User: The target is a DUF4253 domain-containing protein from Cyanophyceae.

Target sequence: MNYDEAILKIRELGTNGCNYDVSTDDVLAKLDEWSLKIKFEVLEVTQDSVTIHFQTLPKDTAKFAEEIYQFCPDTVDQHFGCFDEMIESFTEADEDIPEDVYQLIEGVDFSDENYGLILLERALKIDGHVQLWWD

Starting antibody Fv, numbered sequentially along each chain: VH: QVQLQQSGAELVRPGTSVKVSCKASGYIYPYEKMEWIKQRPGQGLEWIGVIIPMLNLMNYNEKFRVKATLTADKSSSTAYMQLSSLTSDDSAVYFCARGSYNYWGQGTLVTVSA VL: DIVMTQAAPSVPVTPGESVSISCRSSKSLVDRKGNTWLFWFLQRPGQSPQVLIYRVSNRRSGVPDRFSGSGSGTAFTLRISRVEAEDVGVYYCMQQLRSPLTFGSGTRLEIK

Predicted structure:
């Protein structure tokens, strides 16, 4: 959907992350801030989520990933920060890691407490998609 | 609105295999997990495993590692679970779920009968 | 595996009253960052399960505030105030701290 349609839908649904003190106005302000410097498309809006495809990224992708994490902690805490068990399962079973997974995880130290943030940054660079979901 | 549509009920014989499908009717975030859950009467809910379809990355409950095989077709937004070497213990309703369990399929009843 | 225990298989309740459903885990559900990975689900008759509460006390969007979760470590409670007819079903706790993900055996809420 285009930007104006996304803004209207966010207002209609009252999309927010109240469990993280993120109001509907905070969501709208963040999208407005990004729209000034980043080309993106909103793919889906629900009462507690916004799914975005970033068509361009800021120059400092590590800082952008950190900004996303601080705005929506579940992008890491409930998602990319939970990948270690899945990768461990393949290693323990002595199975080949799929090629698309290898592109994401190559060289990643899963003992690093920040590995999930590194994966978020890589996913942004590979395909530009993020799901901001606050539950 | 995301909806998960599962394939219909299956009546199968012991020793055969069955494949349950779960199709999304909306946008799927590329790194989203699809979970599979078994429910037998009187035994509650059991987690079978998870797949990230875009990555073909899976993790199984060891109890189901031989019984179940999770796959996905990226182009059709469809996840599959195949159950092999069926016995009466495999008679259950099987659910797919995504979005941290916010969205569930309607369930697929599998009945294994001689 | 982390065992999730719901000691009460059913709880009868009069409409308008409050009820509490208990859940215990065999190990602490607290991760290194202090998050507690305990979840509550409701399965109404003939329906798929649905999540009610994330991480002990966080209600899913659209869940009424008469549902509340509390607890810590290994002992957890789901409280339902002013029970309504639509609250009938089986309530499950579940842990997502580590694989395999495991559910409690369920507590059936019966309205009398």
């Amino acid at each position: 959907m285009n930007y104006d349609e996304a803004i209207l839908k966010i207002r209609e649904l009252g999309t927010n992350g109240c469990n993280y003190d993120v109001s509907t106005d905070d969501v709208l302000a963040k999208l407005d801030e990004w729209s000034l410097k980043i080309k993106f498309e909103v793919l889906e809006v629900t009462q507690d989520s916004v799914t975005i495809h970033f068509q361009t990224l800021p120059k400092d992708t590590a800082k952008f990933a950190e900004e996303i994490y601080q705005f929506c902690p579940d992008t890491v805490d409930q998602h990319f920060g939970c990948f270690d068990e899945m990768i461990e399962s393949f290693t323990e079973a002595d199975e080949d890691i799929p090629e698309d997974v290898y592109q994401l995880i190559e060289g990643v130290d899963f003992s690093d407490e920040n590995y999930g943030l590194i994966l978020l940054e890589r996913a942004l660079k590979i395909d530009g998609h993020v799901q901001l979901w606050w539950d | 609105q995301v909806q998960l549509q599962q394939s219909g009920a299956e009546l199968v014989r012991p020793g055969t295999s069955v494949k349950v499908s779960c199709k999304a009717s909306g946008y799927i975030y590329p790194y989203e997990k699809m979970e599979w859950i078994k429910q037998r009467p009187g035994q509650g809910l059991e987690w079978i495993g998870v797949i990230i379809p875009m990555l073909n990355l899976m993790n199984y409950n060891e109890k189901f590692r031989v019984k179940a095989t999770l796959t996905a077709d990226k182009s059709s937004s469809t996840a599959y679970m195949q159950l092999s070497s069926l016995t009466s213990d495999d008679s259950a309703v099987y659910f797919c779920a995504r979005g941290s369990y916010n969205y569930w399929g309607q369930g697929t009843l599998v009945t294994v009968s001689a | 595996d982390i065992v999730m225990t719901q000691a009460a298989p059913s709880v009868p309740v009069t409409p308008g009253e409050s009820v509490s459903i208990s859940c215990r885990s065999s190990k602490s559900l607290v991760d290194r960052k202090g998050n507690t990975w305990l979840f509550w689900f409701l399965q109404r008759p003939g329906q798929s399960p649905q999540v009610l509460i994330y991480r002990v006390s966080n209600r899913r969007s659209g869940v009424p505030d008469r549902f509340s979760g509390s607890g810590s470590g290994t002992a957890f409670t789901l409280r339902i105030s002013r029970v309504e007819a639509e609250d009938v079903g089986v309530y499950y706790c579940m842990q997502q701290l580590r694989s395999p993900l495991t559910f409690g055996s369920g507590t059936r809420l019966e309205i009398k």

All structures and outcomes here are computed predictions rather than laboratory measurements.

The first step makes heavy-chain H:p.Tyr27Ser and light-chain L:p.Arg32Tyr. What happens?

Model: The modelled interface deteriorates. H:Tyr27 lies against Leu43, Thr51 and His129 (target residues carry no prefix) and hydrogen-bonds to His129, whereas the small serine holds no steady contact. L:Tyr32 gains a bond to the Glu113 backbone, apparently too little compensation. The starting design remains the reference, the best so far, on which the next step builds.

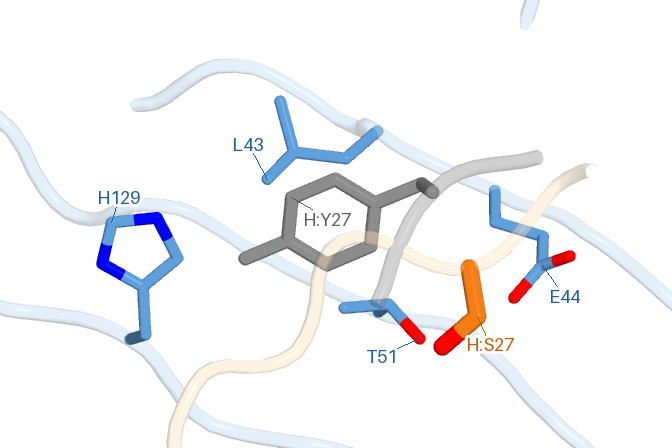
H:p.Tyr27Ser near Leu43, Thr51 and His129, with the old side chain gray, the new one orange and target residues blue. Here and below, any dashes link polar atoms that lie close in one sampled model; the text follows the consensus of the predictions, so the two can differ.

User: What about H:p.Tyr29Arg, H:p.Ile52Arg, H:p.Ser100Asn and L:p.Tyr54Arg?

Model: This is a far poorer predicted binder. In the reference, H:Tyr29 rests on His129, Val130 and Gln131, H:Ile52 on Phe83 and Met86, and both H:Ser100 and L:Tyr54 on Trp133. Charged groups may suit these packing sites badly, but the variant cannot be placed reliably, so its contacts are unknown.

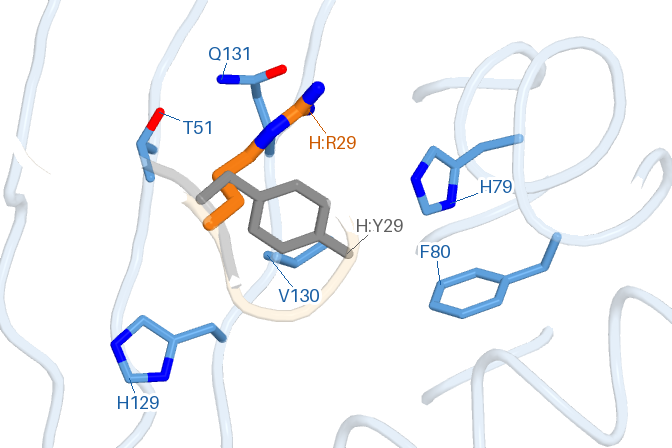
H:p.Tyr29Arg, overlaid on the reference pose, near His129, Val130 and Gln131.

User: And H:p.Tyr29Lys, L:p.Arg32Leu, L:p.Tyr54Val and L:p.Ser99Thr?

Model: They are expected to hurt greatly. The replacements remove two contacting aromatic rings and alter L:Ser99, which hydrogen-bonds to Glu85. Lost packing is plausible, though again there is no trustworthy pose to inspect.

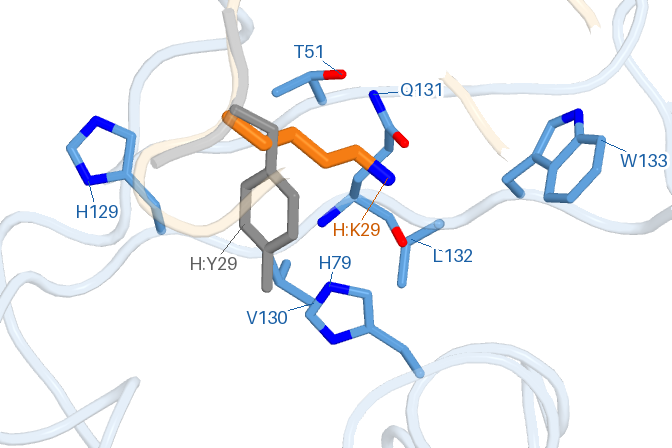
H:p.Tyr29Lys, overlaid on the reference pose, beside His79, His129 and Gln131.

User: How do H:p.Ile52Thr and L:p.Tyr54Asp fare?

Model: The modelled interface is about unchanged, so the reference stays. The smaller threonine loses Phe83 and only grazes Met86. In the light-chain framework, aspartate gives up Trp133 but keeps Asp135 and hydrogen-bonds to Gln78, while L:Arg60 picks up Trp133. Gains and losses may cancel.

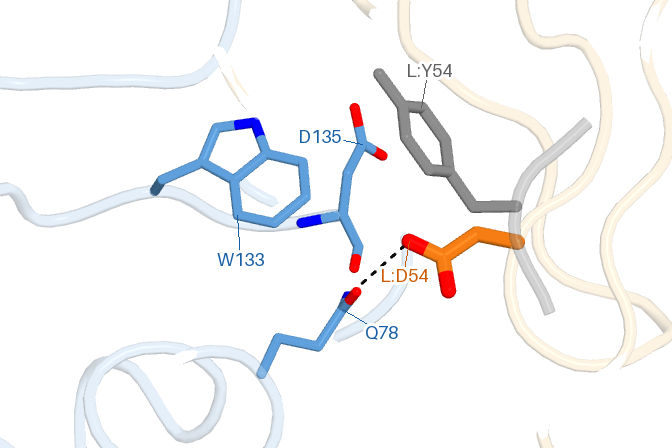
L:p.Tyr54Asp with Gln78, Trp133 and Asp135.

User: What follows from H:p.Lys33Leu and H:p.Asn56Thr?

Model: The modelled interface improves, and this becomes the reference. In CDR-H1, H:Lys33 only brushes Gln78 and Cys82, whereas leucine settles against His79. A nonpolar side chain may fit better than a charge lacking a target partner. H:Thr56 stays marginal near Phe90, but neither replacement is tested alone.

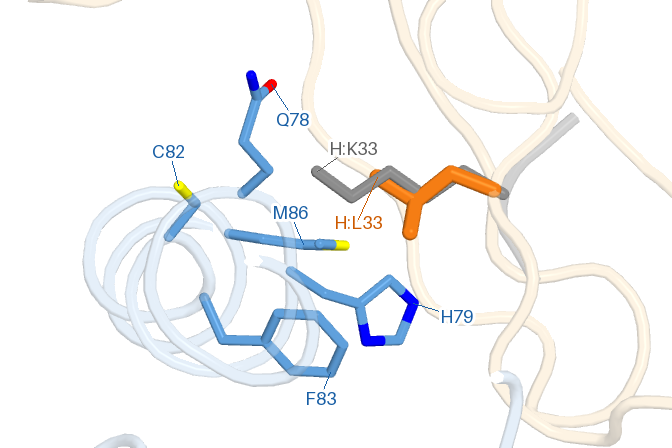
H:p.Lys33Leu among Gln78, His79, Cys82 and Phe83.

User: What about H:p.Tyr29Glu with L:p.Ser99Arg?

Model: The pair gives a much poorer predicted binder. H:Tyr29 spans His79, His129, Val130 and Gln131, and glutamate retains only Gln131. L:Arg99 adds a bond to the Cys82 backbone, but losing the ring's broad packing probably outweighs it.

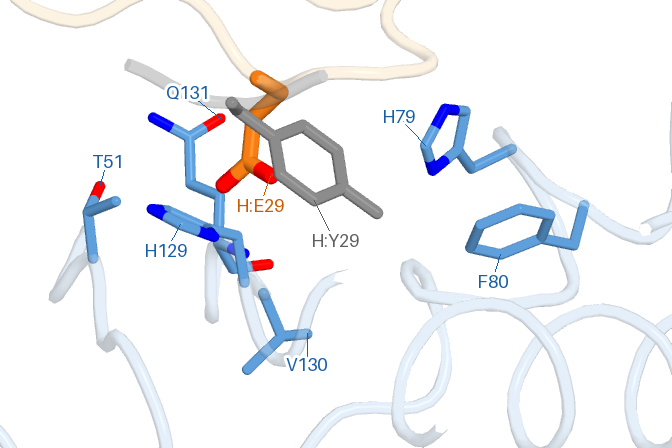
H:p.Tyr29Glu near His79, His129, Val130 and Gln131.

User: And H:p.Asn59His with L:p.Arg98Thr?

Model: Predicted binding stays about level, and neither is kept. Histidine preserves the Met86 contact and adds a hydrogen bond to Ser89. Threonine bonds to Glu85, which the arginine scarcely reaches. The contacts do not explain why these additions bring no gain.

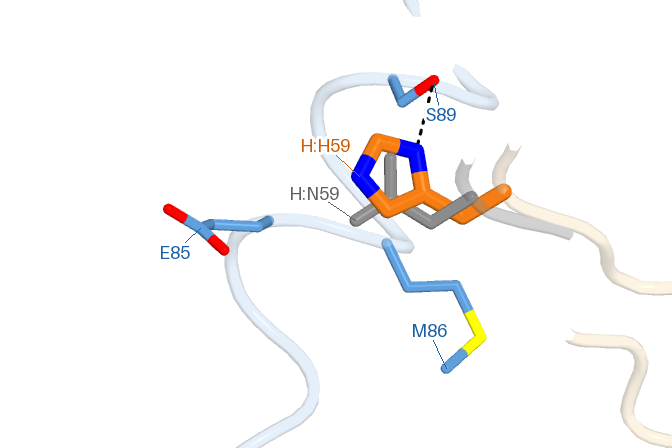
H:p.Asn59His beside Glu85, Met86 and Ser89.

User: The next step pairs H:p.Tyr29Gln with L:p.Arg32Ser. How does it compare?

Model: The modelled interface deteriorates sharply, with no dependable placement. L:Arg32 only skims the loop from Ser111 to Glu113, so the well-packed tyrosine seems the costlier loss. Glutamine is neutral, suggesting that the trouble at this position goes beyond charge.

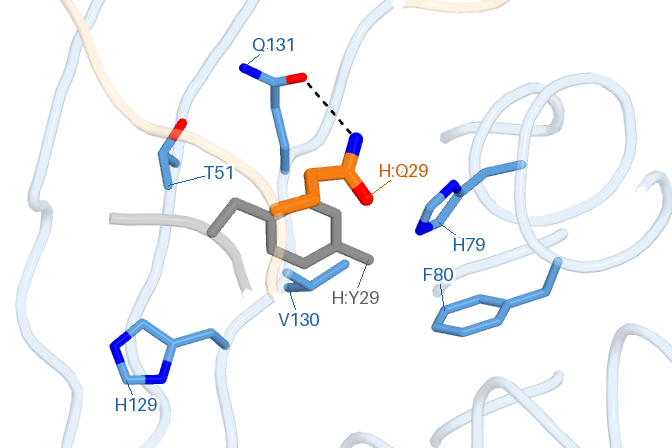
H:p.Tyr29Gln with His79, Phe80, His129 and Gln131.

User: What do H:p.Tyr29Arg and L:p.Ser99Thr do together?

Model: They are expected to hurt badly. Arginine reaches His79, Gln131 and the Gln78 backbone but loses His129 and Val130. L:Thr99 touches Glu85 without the earlier backbone hydrogen bond. The pose also shifts, bringing H:Glu35 close to Glu85, where like charges may repel.

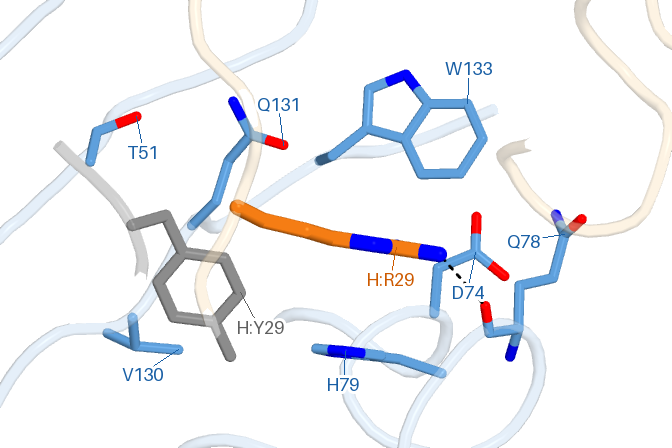
H:p.Tyr29Arg near Gln78, His79 and Gln131.

User: How about H:p.Asn102Arg and L:p.Asn58Trp?

Model: This is a better predicted binder and the new reference. In CDR-H3, H:Asn102 hardly meets Asp48 and Trp133, while the longer arginine forms a salt bridge with the former and lies against the latter. In CDR-L2, tryptophan extends the Asn19 contact to Tyr20. Charge pairing and wider aromatic packing could both contribute.

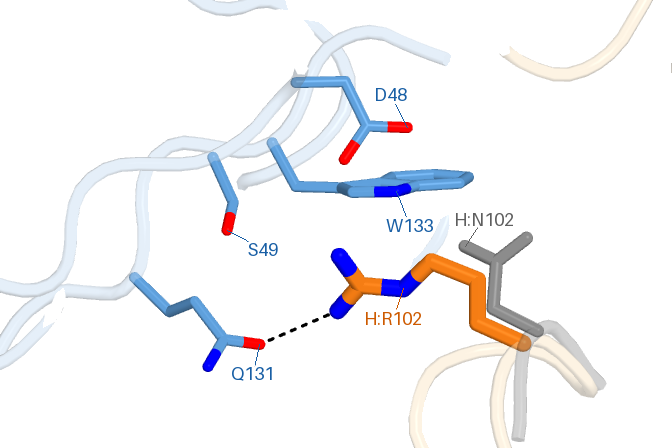
H:p.Asn102Arg beside Asp48 and Trp133.

User: What happens with H:p.Tyr31Phe, H:p.Ser100Val, L:p.Phe39Gln and L:p.Trp58Asn?

Model: The modelled interface deteriorates greatly. Lacking tyrosine's hydroxyl, H:Phe31 still meets Phe80 and Ala123 but loses the Asp127 hydrogen bond and the Leu104 contact. L:Asn58 lets go of Asn19 and Tyr20, and L:Gln39 loses a faint touch on Gln78. H:Val100 adds packing against Gln78, apparently not enough. No single replacement can be blamed.

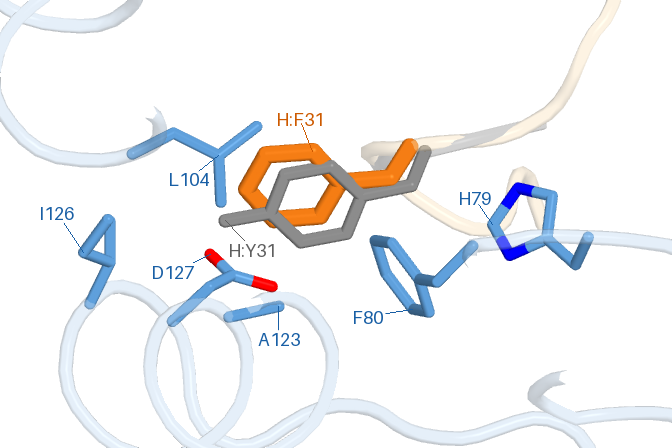
H:p.Tyr31Phe among Phe80, Leu104, Ala123 and Asp127.

User: And H:p.Gly99Lys, H:p.Tyr101Phe, L:p.Trp37Thr and L:p.Arg98Lys?

Model: Together they are expected to help, and all enter the reference. Where glycine has no lasting contact, H:Lys99 hydrogen-bonds to Ser49 and lies along Trp133. L:Lys98 turns a marginal approach to Glu85 into a salt bridge. These gains may outweigh the loss of L:Trp37's packing on Asp77 and Gln78 and of H:Arg102's bridge to Asp48. Neither H:Tyr101 nor H:Phe101 steadily engages the target.

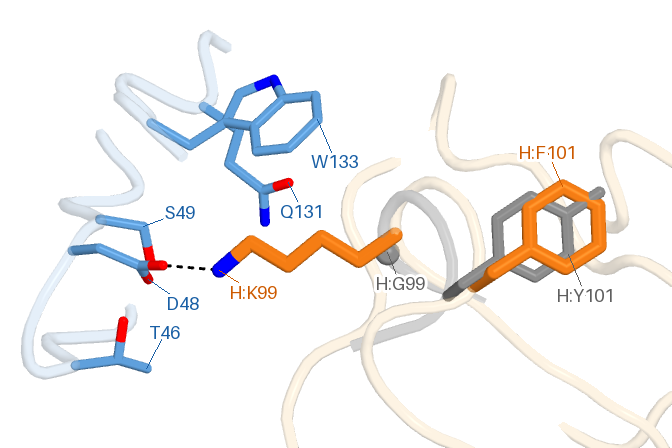
H:p.Gly99Lys and H:p.Tyr101Phe with Asp48, Ser49 and Trp133.

User: What about H:p.Tyr31Arg with L:p.Arg32Glu?

Model: The result is a far poorer predicted binder. H:Arg31 forms a salt bridge with Asp127 but loses Leu104, and L:Glu32 drops the bond that arginine now makes to the Ser111 backbone. Charge pairing may be no substitute for the tyrosine's fit, though either replacement could be responsible.

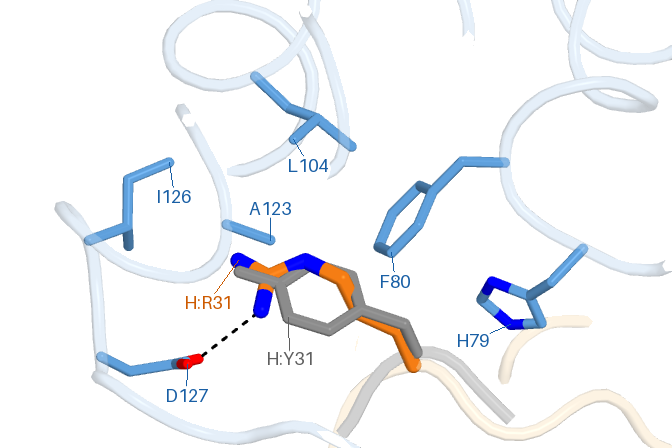
H:p.Tyr31Arg near Phe80, Leu104 and Asp127.

User: How do H:p.Thr56Gly, H:p.Lys99Gly, L:p.Arg32Lys and L:p.Trp58Asn fare?

Model: The modelled interface deteriorates, so the reference stands. H:Gly99 loses Ser49 and most contact with Trp133, L:Asn58 merely grazes Asn19, and L:Lys32 lacks the Ser111 bond. H:Gly56, like threonine, only brushes Phe90. A new salt bridge from L:Arg60 to Asp135 seems insufficient to offset the losses.

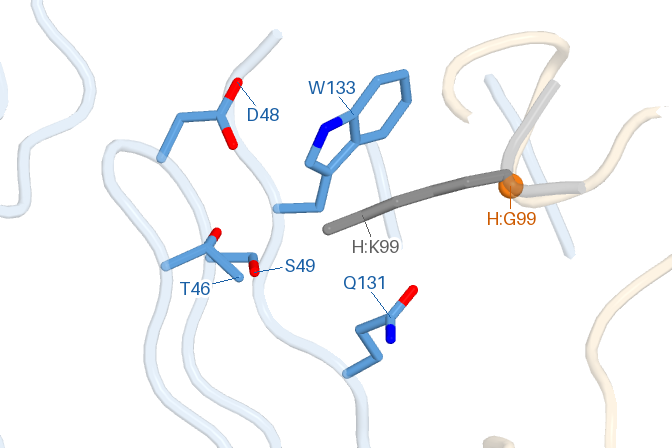
H:p.Lys99Gly beside Ser49 and Trp133.

User: Which design is best overall?

Model: The reference from step twelve, which also carries the replacements from steps five and ten. It is a far better predicted binder than the start, with a confidently modelled interface.

Its sequence: VH: QVQLQQSGAELVRPGTSVKVSCKASGYIYPYELMEWIKQRPGQGLEWIGVIIPMLTLMNYNEKFRVKATLTADKSSSTAYMQLSSLTSDDSAVYFCARKSFRYWGQGTLVTVSA VL: DIVMTQAAPSVPVTPGESVSISCRSSKSLVDRKGNTTLFWFLQRPGQSPQVLIYRVSWRRSGVPDRFSGSGSGTAFTLRISRVEAEDVGVYYCMQQLKSPLTFGSGTRLEIK

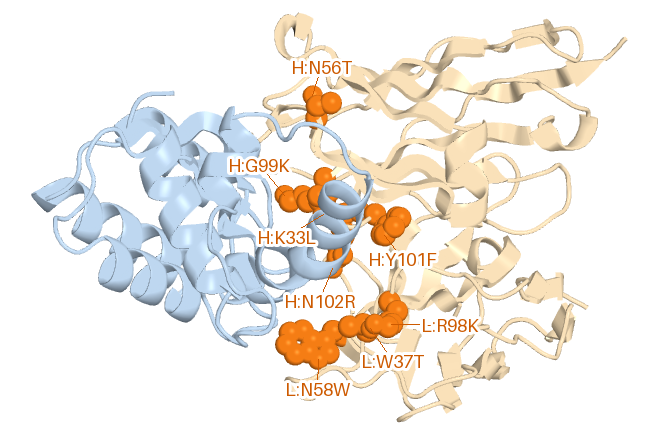
The whole final complex, with the target pale blue, the binder pale orange and side chains that differ from the start as orange spheres.

User: What does this target want from a binder?

Model: The predictions favor tyrosines in CDR-H1: H:Tyr27 against Leu43, Thr51 and His129, H:Tyr29 across His79 and the His129 to Gln131 strand, and H:Tyr31 between Phe80 and Asp127. Nonpolar H:Leu33, H:Ile52 and H:Leu57 cover the helical face from Phe83 to Phe90.

Around that core, they favor long, positive side chains at H:Lys99 and H:Arg102 along Trp133, and a large ring at L:Trp58 over Asn19 and Tyr20. Basic residues meet the target's acids: L:Lys33 with Asp77, L:Arg55 with Asp74, L:Lys98 with Glu85 and H:Lys74 with Asp100.

They disfavor shrinking H:Lys99 or L:Trp58 and, above all, replacing H:Tyr29 or H:Tyr31, while H:Ile52 and L:Tyr54 tolerate at least one paired change. Every step combines replacements, so these preferences remain inferences, but extra polar bonds appear to be a poor trade for well-seated CDR-H1 tyrosines.